Interviewer: An isoleucine on one strand of the target is approached by both ends of the binder. The target is a BFN domain-containing protein from Katanobacteria, possibly just one domain of it, and the binder is an 80-residue miniprotein.

Target: MFKFNFIYIPTNYNRVFECDLILIKHNSCDSKTTHTLYFYCKKENYLITIESTSILIETLIENNDKTEYGLYLSISFLIKYFKAKISKIIILNCSCCQIYIEHKFKQFQIHIALEDALILAKLDNCKMYMTENIISDFGIKITKELLEKALNSSD

Starting binder: MKKLSDEAIAIAQILAADEVQEFVSSVEEIRENLQPIIDAVDDKKIKKLMEKKMNRIIKKFLKSGGKKKKKKKKIKLYLI

Co-folded model of the target and the binder:
Amino acid sequence: MFKFNFIYIPTNYNRVFECDLILIKHNSCDSKTTHTLYFYCKKENYLITIESTSILIETLIENNDKTEYGLYLSISFLIKYFKAKISKIIILNCSCCQIYIEHKFKQFQIHIALEDALILAKLDNCKMYMTENIISDFGIKITKELLEKALNSSD
Amino acid sequence: MKKLSDEAIAIAQILAADEVQEFVSSVEEIRENLQPIIDAVDDKKIKKLMEKKMNRIIKKFLKSGGKKKKKKKKIKLYLI
Repeated sequence: MFKFNFIYIPTNYNRVFECDLILIKHNSCDSKTTHTLYFYCKKENYLITIESTSILIETLIENNDKTEYGLYLSISFLIKYFKAKISKIIILNCSCCQIYIEHKFKQFQIHIALEDALILAKLDNCKMYMTENIISDFGIKITKELLEKALNSSD
Repeated sequence: MKKLSDEAIAIAQILAADEVQEFVSSVEEIRENLQPIIDAVDDKKIKKLMEKKMNRIIKKFLKSGGKKKKKKKKIKLYLI
């Protein structure tokens, strides 16, 4: 299978907001594994959830064994060796991201799968962003009222 | 890469934690899932509330007889 989704025309003119991945919920049911990814958008004070069925999320959880980062470590190293860097990651939807690579004051962008982008972002400690439409469609505004409601939900 | 919002961490944990109590088999498992998240919170008021929530989950688990629920679903929370 060839991953042409790494390379095509970027179309991101939407506003973007800085976010962090703060929590992963691992769900295992009848040998099926899914993960819920919890992102926080500080500037808008939103919590965003994205579901993933990819086994690659286990790499984000398994912090102790760098060998699982094998190919991603090689990619990160080669980018740095050629005096480039990943400048940012933009999450476009629940499955697709743009990676921006900076080299000699030029920026290039490619599309890759969300899970691949998250692994590279963790390795390179680059900033992550989400497009406004994700926040609008899936965001939960963090308010004191929501916090109080959630604390009392355990009837 | 700096400190995350304590409110965001708390809300994420609370939204995730309600399912934890249905699929855990021991008090120790409840603490293993929730305590690391609570420990990451700096705000003392929020931390106290999260601890009270965890203790209510534990109390509810013990009132059910502390019985392991025979469900094929398992949940584990990972603070990033």

How do they meet?

Designer: That isoleucine is target I22, met by binder L4 and I80. The binder's strand pairs with the target's backbone from I22 to S28, while its first helix lies across target Y40, L47 and L151. Every structure and outcome here is computed, not measured in a laboratory. Each trial modifies the incumbent, the best design so far, and only an improvement is carried forward.

Interviewer: The first trial is K76→R. Binder K76 forms a backbone hydrogen bond with target H26. Would you expect this to destabilise the complex?

Designer: No, stability likely stays the same. Arginine keeps the positive charge and the bond, which needs only main-chain atoms.

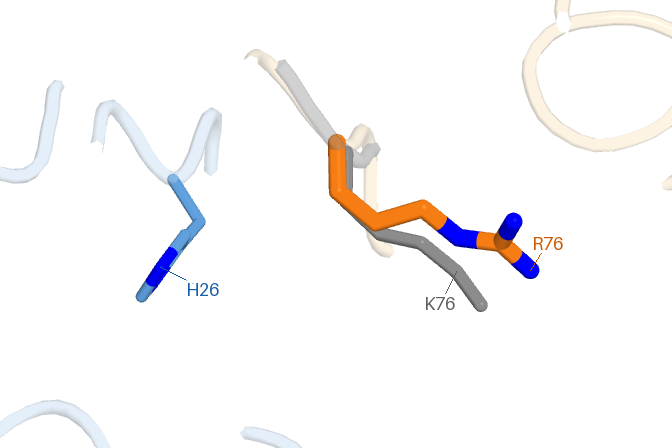
K76→R beside target H26, with the old side chain in gray, the new one in orange and target residues in blue. Dashes in these pictures mark polar contacts in a single prediction; the text goes by what most predictions agree on, which may be fewer bonds.

Interviewer: Binder K73 rests against target C29. Assume K73→T were introduced. Is binding predicted to drop?

Designer: No, it's predicted to stay level. Threonine only brushes target S28 and C29, so the lysine's contact probably contributes little.

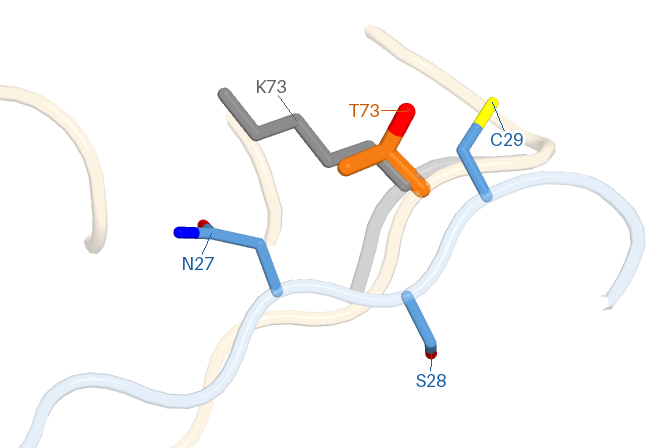
K73→T with target N27, S28 and C29.

Interviewer: Binder I80 nestles against target L21, I22, L23 and I24, and pairs with the I22 backbone. Tell me plainly whether I80→Q helps or harms.

Designer: It harms predicted binding, and the binder no longer has a reliable placement. Glutamine's polar amide is probably a poor match for those hydrocarbon side chains.

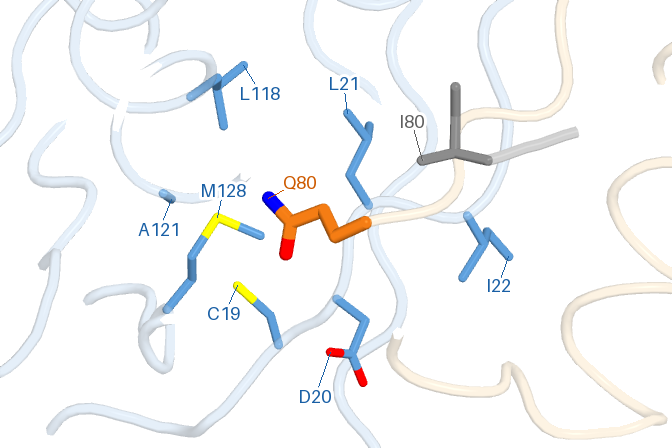
I80→Q laid onto the earlier design's pose, near target L21, I22 and L118.

Interviewer: Binder K53 hydrogen-bonds to target S153. Does K53→D disrupt association?

Designer: No, predicted association is essentially unaffected. Aspartate just grazes target A150 and L151, and binder A16 gains a backbone hydrogen bond to target K25. The S153 bond seems dispensable.

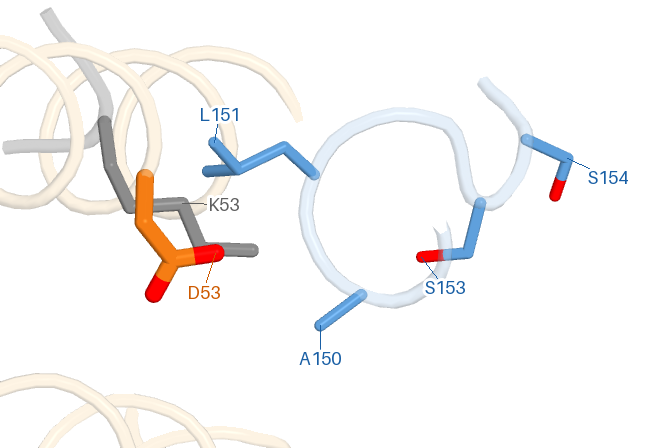
K53→D with target A150, L151 and S153.

Interviewer: Next is K53→N/L77→F/Y78→L. Besides K53's bond, binder L77 leans on target K25, and Y78 pairs with I24 while touching H26 and I61. Does this compromise recognition?

Designer: Yes, severely in the prediction, which settles on no dependable arrangement. Since position 53 tolerates aspartate, I suspect the strand substitutions, but neither is isolated.

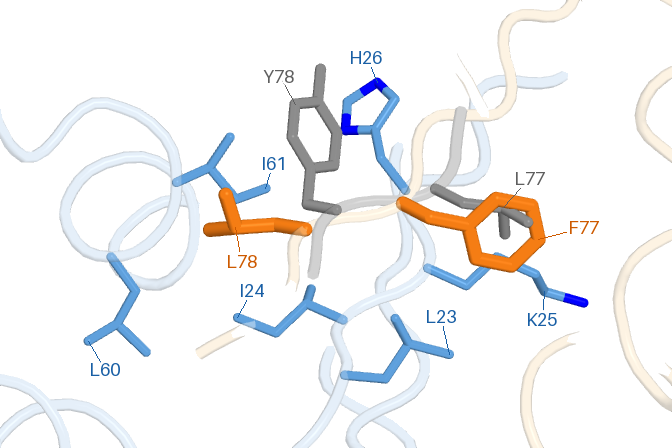
L77→F/Y78→L with target I24, K25, H26 and I61.

Interviewer: Binder L15 only skims target L47 and I140. Would you expect L15→F to destabilise the complex?

Designer: No, stability is likely unchanged. The ring sits more fully against both residues, so there appears to be room, but filling it brings no evident benefit.

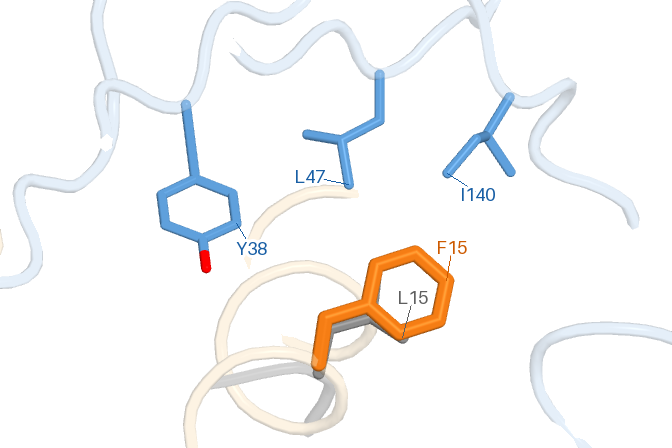
L15→F with target Y38, L47 and I140.

Interviewer: Binder M1 has no lasting contact with the target. With M1→Q, is binding predicted to drop?

Designer: No, it's predicted to hold steady. Glutamine lightly touches target K42, and binder R56 adds contacts with N152 and the S153 backbone. The chain's tip is probably too loosely engaged to matter here.

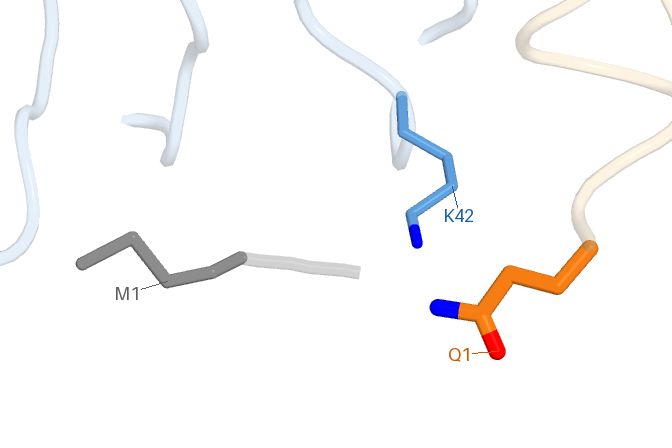
M1→Q near target K42, with the old binder laid onto the new pose.

Interviewer: Binder I14 lies against target A150 and L151. Does I14→L help or harm?

Designer: Neither, really, in the prediction. Leucine covers the same residues, as suits a side chain of equal size and similar greasiness.

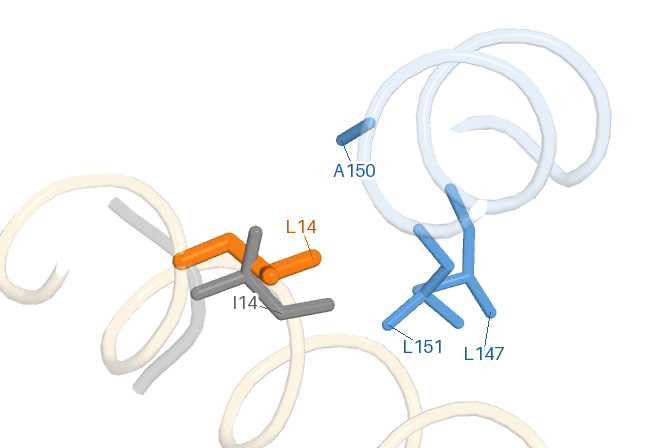
I14→L with target L147, A150 and L151.

Interviewer: Take K72→T/K74→L/I80→Q. Binder K72 grazes target S28, C29 and D30, K74 pairs with the S28 backbone, and I80 sits against L21 through I24. Is association disrupted?

Designer: Yes, predicted association is badly disrupted, and the binder's position becomes uncertain. I80→Q is harmful alone, so it probably contributes. The lysine substitutions can't be judged separately.

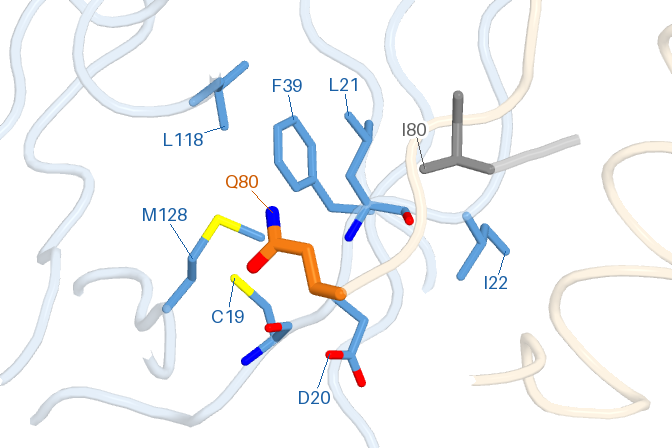
I80→Q laid onto the earlier design's pose, among target L21, I22, F39 and L118.

Interviewer: Now I14→V/A16→L/L49→F. Binder I14 touches target A150 and L151, A16 skims L23, K25 and Y38, and L49 meets L151. Is recognition compromised?

Designer: Yes, predicted recognition suffers. V14 keeps A150 but loses L151, L16 presses on K25 and Y38, and F49 retains L151. Binder A12 also loses target Y38 and L47. Extra bulk at 16 might displace the helix, though any of the substitutions could be responsible.

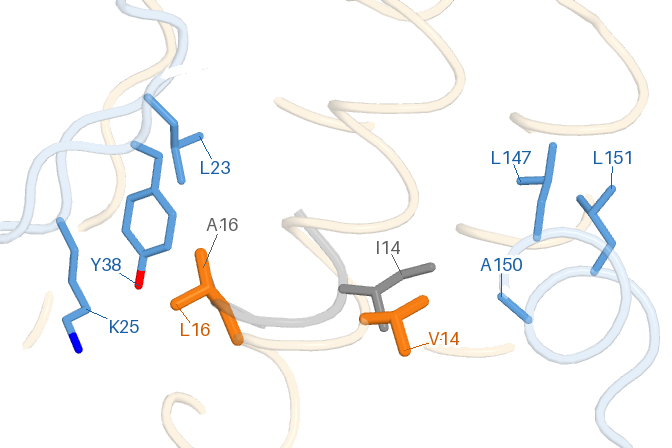
I14→V/A16→L with target K25, Y38, A150 and L151.

Interviewer: Binder I9 makes glancing contact with target I22. Would I9→V destabilise the complex?

Designer: No, stability likely stays the same. Valine touches I22 just as lightly, so the missing carbon apparently does little.

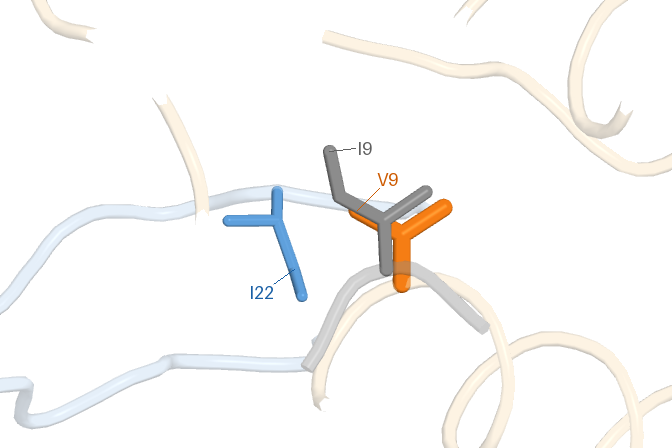
I9→V beside target I22.

Interviewer: Consider I11→V/Q13→F/K76→R. Binder I11 contacts target I142, L146 and L147, Q13 brushes L23, and K76 pairs with H26. Is binding predicted to drop?

Designer: No, it's predicted to rise greatly, and this becomes the incumbent. V11 sits against target I22, Y40 and L147, F13 meets L151, and R76 keeps its pairing. Binder M1 now reaches target K122, K2 bonds to N125, and E7 to Y40. Meanwhile, binder A12 leaves Y38 and L47, and I37 leaves L23.

The first helix seems to reseat, with a smaller side chain at 11 and a nonpolar ring at 13. K76→R is neutral alone, which points toward the helix substitutions without separating them.

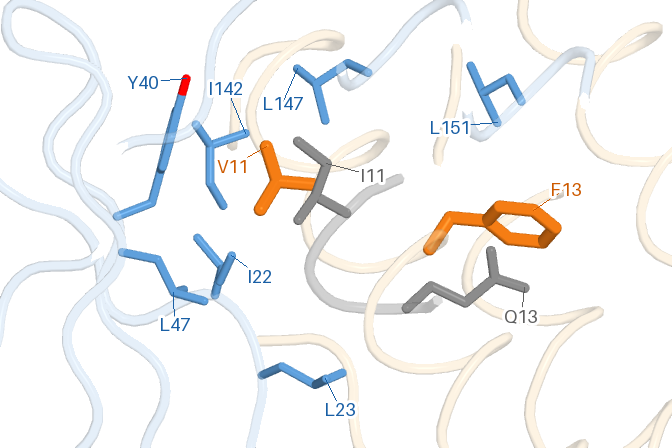
I11→V/Q13→F with target I22, Y40, L147 and L151.

Interviewer: In that incumbent, binder E19 forms a salt bridge with target K25, L77 rests on L23 and K25, and L79 grazes I22 and L23. Does E19→A/L77→I/L79→I help or harm?

Designer: It harms predicted binding greatly. A19 hardly reaches K25, I77 keeps only L23, and I79 remains peripheral. Binder M1 and K2 lose their contacts, and V11 loses target L147. Leaving K25 without its charge partner and its nonpolar cover is a plausible cause, though the effects are entangled.

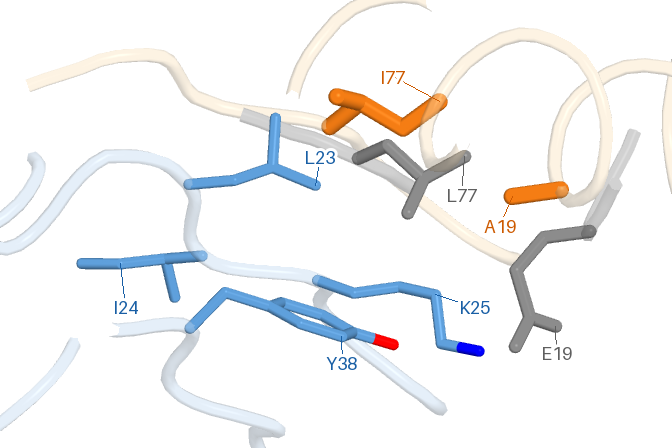
E19→A/L77→I with target L23, K25 and Y38.

Interviewer: Binder K60 hydrogen-bonds to the backbone of target D155. Does K60→I disrupt association?

Designer: No, predicted association is about the same. Isoleucine makes no lasting contact, and binder K73 comes near the like-charged target K25. D155 ends the target chain as given and may be too mobile to offer much grip.

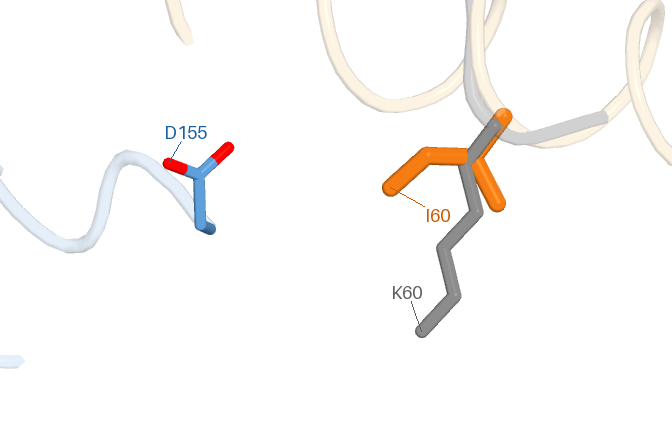
K60→I near target D155.

Interviewer: Then L49→F/R56→I/Y78→E. Binder L49 skims target L151 and N152. R56 bonds to the L151 and S153 backbones and touches S154. Y78 pairs with I24 and lies against H26 and I61. Does this compromise recognition?

Designer: Yes, predicted recognition is much poorer. F49 settles against A150 and L151, but I56 keeps only S154, and E78 loses H26. Binder M1 and K2 let go, and E7 loses its bond to target Y40. Isoleucine can't donate arginine's hydrogen bonds, and glutamate puts a charge beside nonpolar I61. Either could contribute.

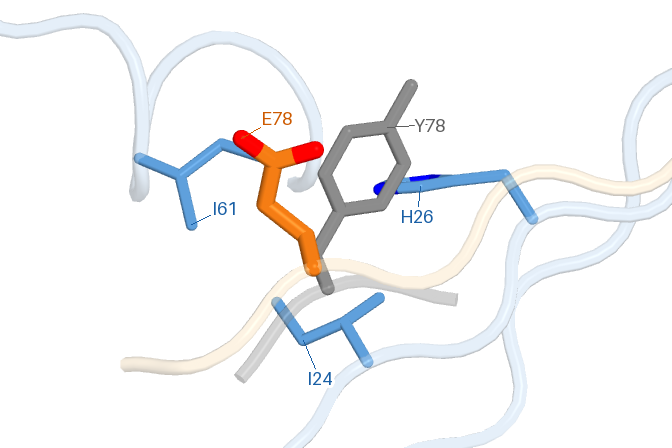
Y78→E with target I24, H26 and I61.

Interviewer: Binder L15 now rests on target L23, Y38 and L47. Would you expect L15→F to destabilise this incumbent's complex?

Designer: No, stability again likely stays level. The ring keeps Y38 and L47 and trades L23 for I142. This patch seems to accept either nonpolar side chain.

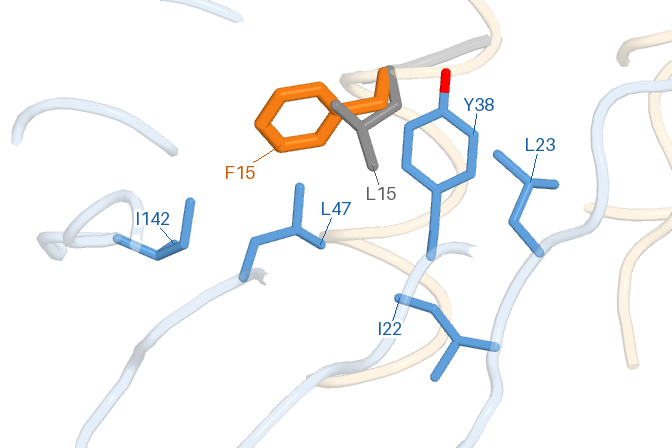
L15→F with target L23, Y38, L47 and I142.

Interviewer: Binder A10 has no steady partner on the target. Assume A10→E were introduced. Is binding predicted to drop?

Designer: No, it's predicted to rise, making this the incumbent. E10 has no steady partner either. Elsewhere, binder E7 gains a hydrogen bond to target N45 and I75 meets N27, while L15 loses L23. The effect may be indirect, and the contacts don't explain it.

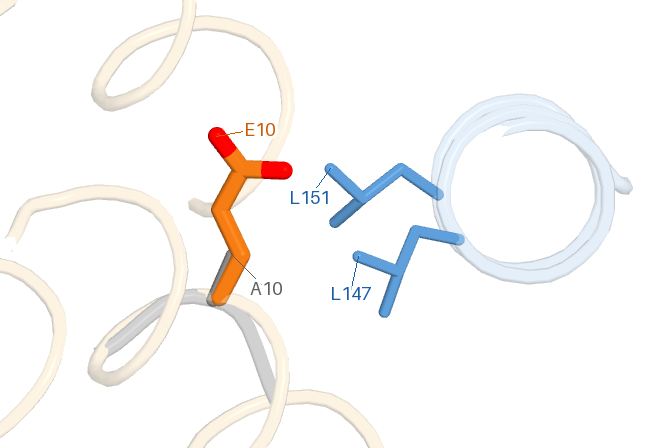
A10→E with target L147 and L151.

Interviewer: Binder A16 just brushes target L23. Tell me plainly whether A16→L helps or harms.

Designer: It harms predicted binding greatly. Leucine still only brushes L23. Binder A8 and I14 gain contacts, but hydrogen bonds from binder E7 to target N45 and from E19 to Y38 vanish, as does I75's contact with N27. The bulk may shift the helix, which would also fit the earlier trial containing this substitution.

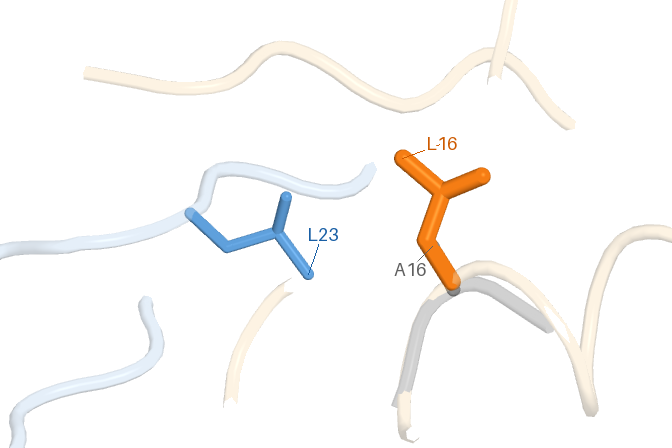
A16→L beside target L23.

Interviewer: Try L4→F/L15→W/I80→F. Binder L4 touches target D20 and I22, L15 touches Y38 and L47, and I80 spans L21 through I24. Is association disrupted?

Designer: Yes, predicted association is strongly disrupted. F4 keeps its partners, W15 adds I140 and I142, and F80 reaches L60 and K122 but loses L23. Binder K2 loses its bond to target N125, and E7 no longer rests against Y40. The larger rings may spoil the fit despite touching more, though no single one can be blamed.

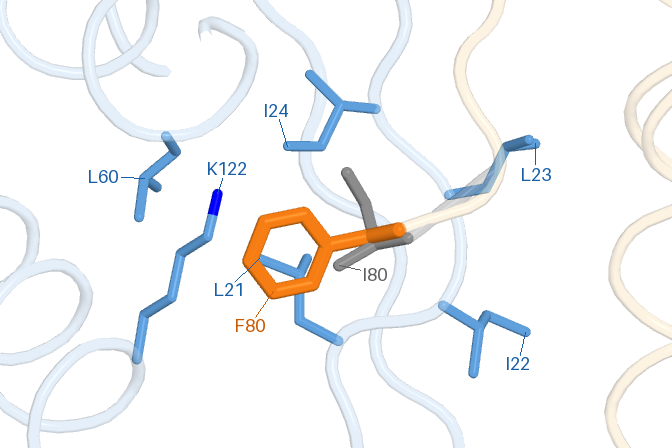
I80→F with target L21, I22, I24, L60 and K122.

Interviewer: Which design comes out best?

Designer: The one carrying A10→E/I11→V/Q13→F/K76→R. Its predicted binding is far better than the starting binder's, and its interface is modelled with confidence.

Final binder: MKKLSDEAIEVAFILAADEVQEFVSSVEEIRENLQPIIDAVDDKKIKKLMEKKMNRIIKKFLKSGGKKKKKKKKIRLYLI

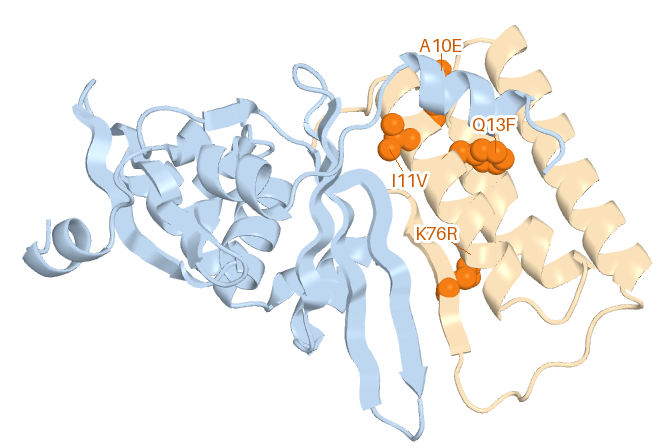
The whole final complex, with the target in pale blue, the binder in pale orange and side chains that differ from the start as orange spheres.

Interviewer: What does this target want from a binder?

Designer: The predictions favor a strand paired with the target's backbone from I22 to S28, ending in a nonpolar side chain like binder I80. They also support keeping L77 against target L23 and K25, and Y78 against H26 and I61, although those positions change only in combinations.

On the first helix, they favor V11 together with F13, covering target I22, Y40, L147 and L151. Position 14 takes isoleucine or leucine, 15 takes leucine or phenylalanine, and 10 prefers glutamate to alanine. The best design also keeps polar partners: binder E7 for target Y40 and N45, E19 for K25 and Y38, and R56 for the backbone at L151 and S153. Positions 53, 60, 73 and 76 look more forgiving.

The clearest things to avoid are glutamine at 80 and leucine in place of the small alanine at 16. Enlarging several nonpolar side chains at once also fares poorly in these predictions, even when they touch more of the target.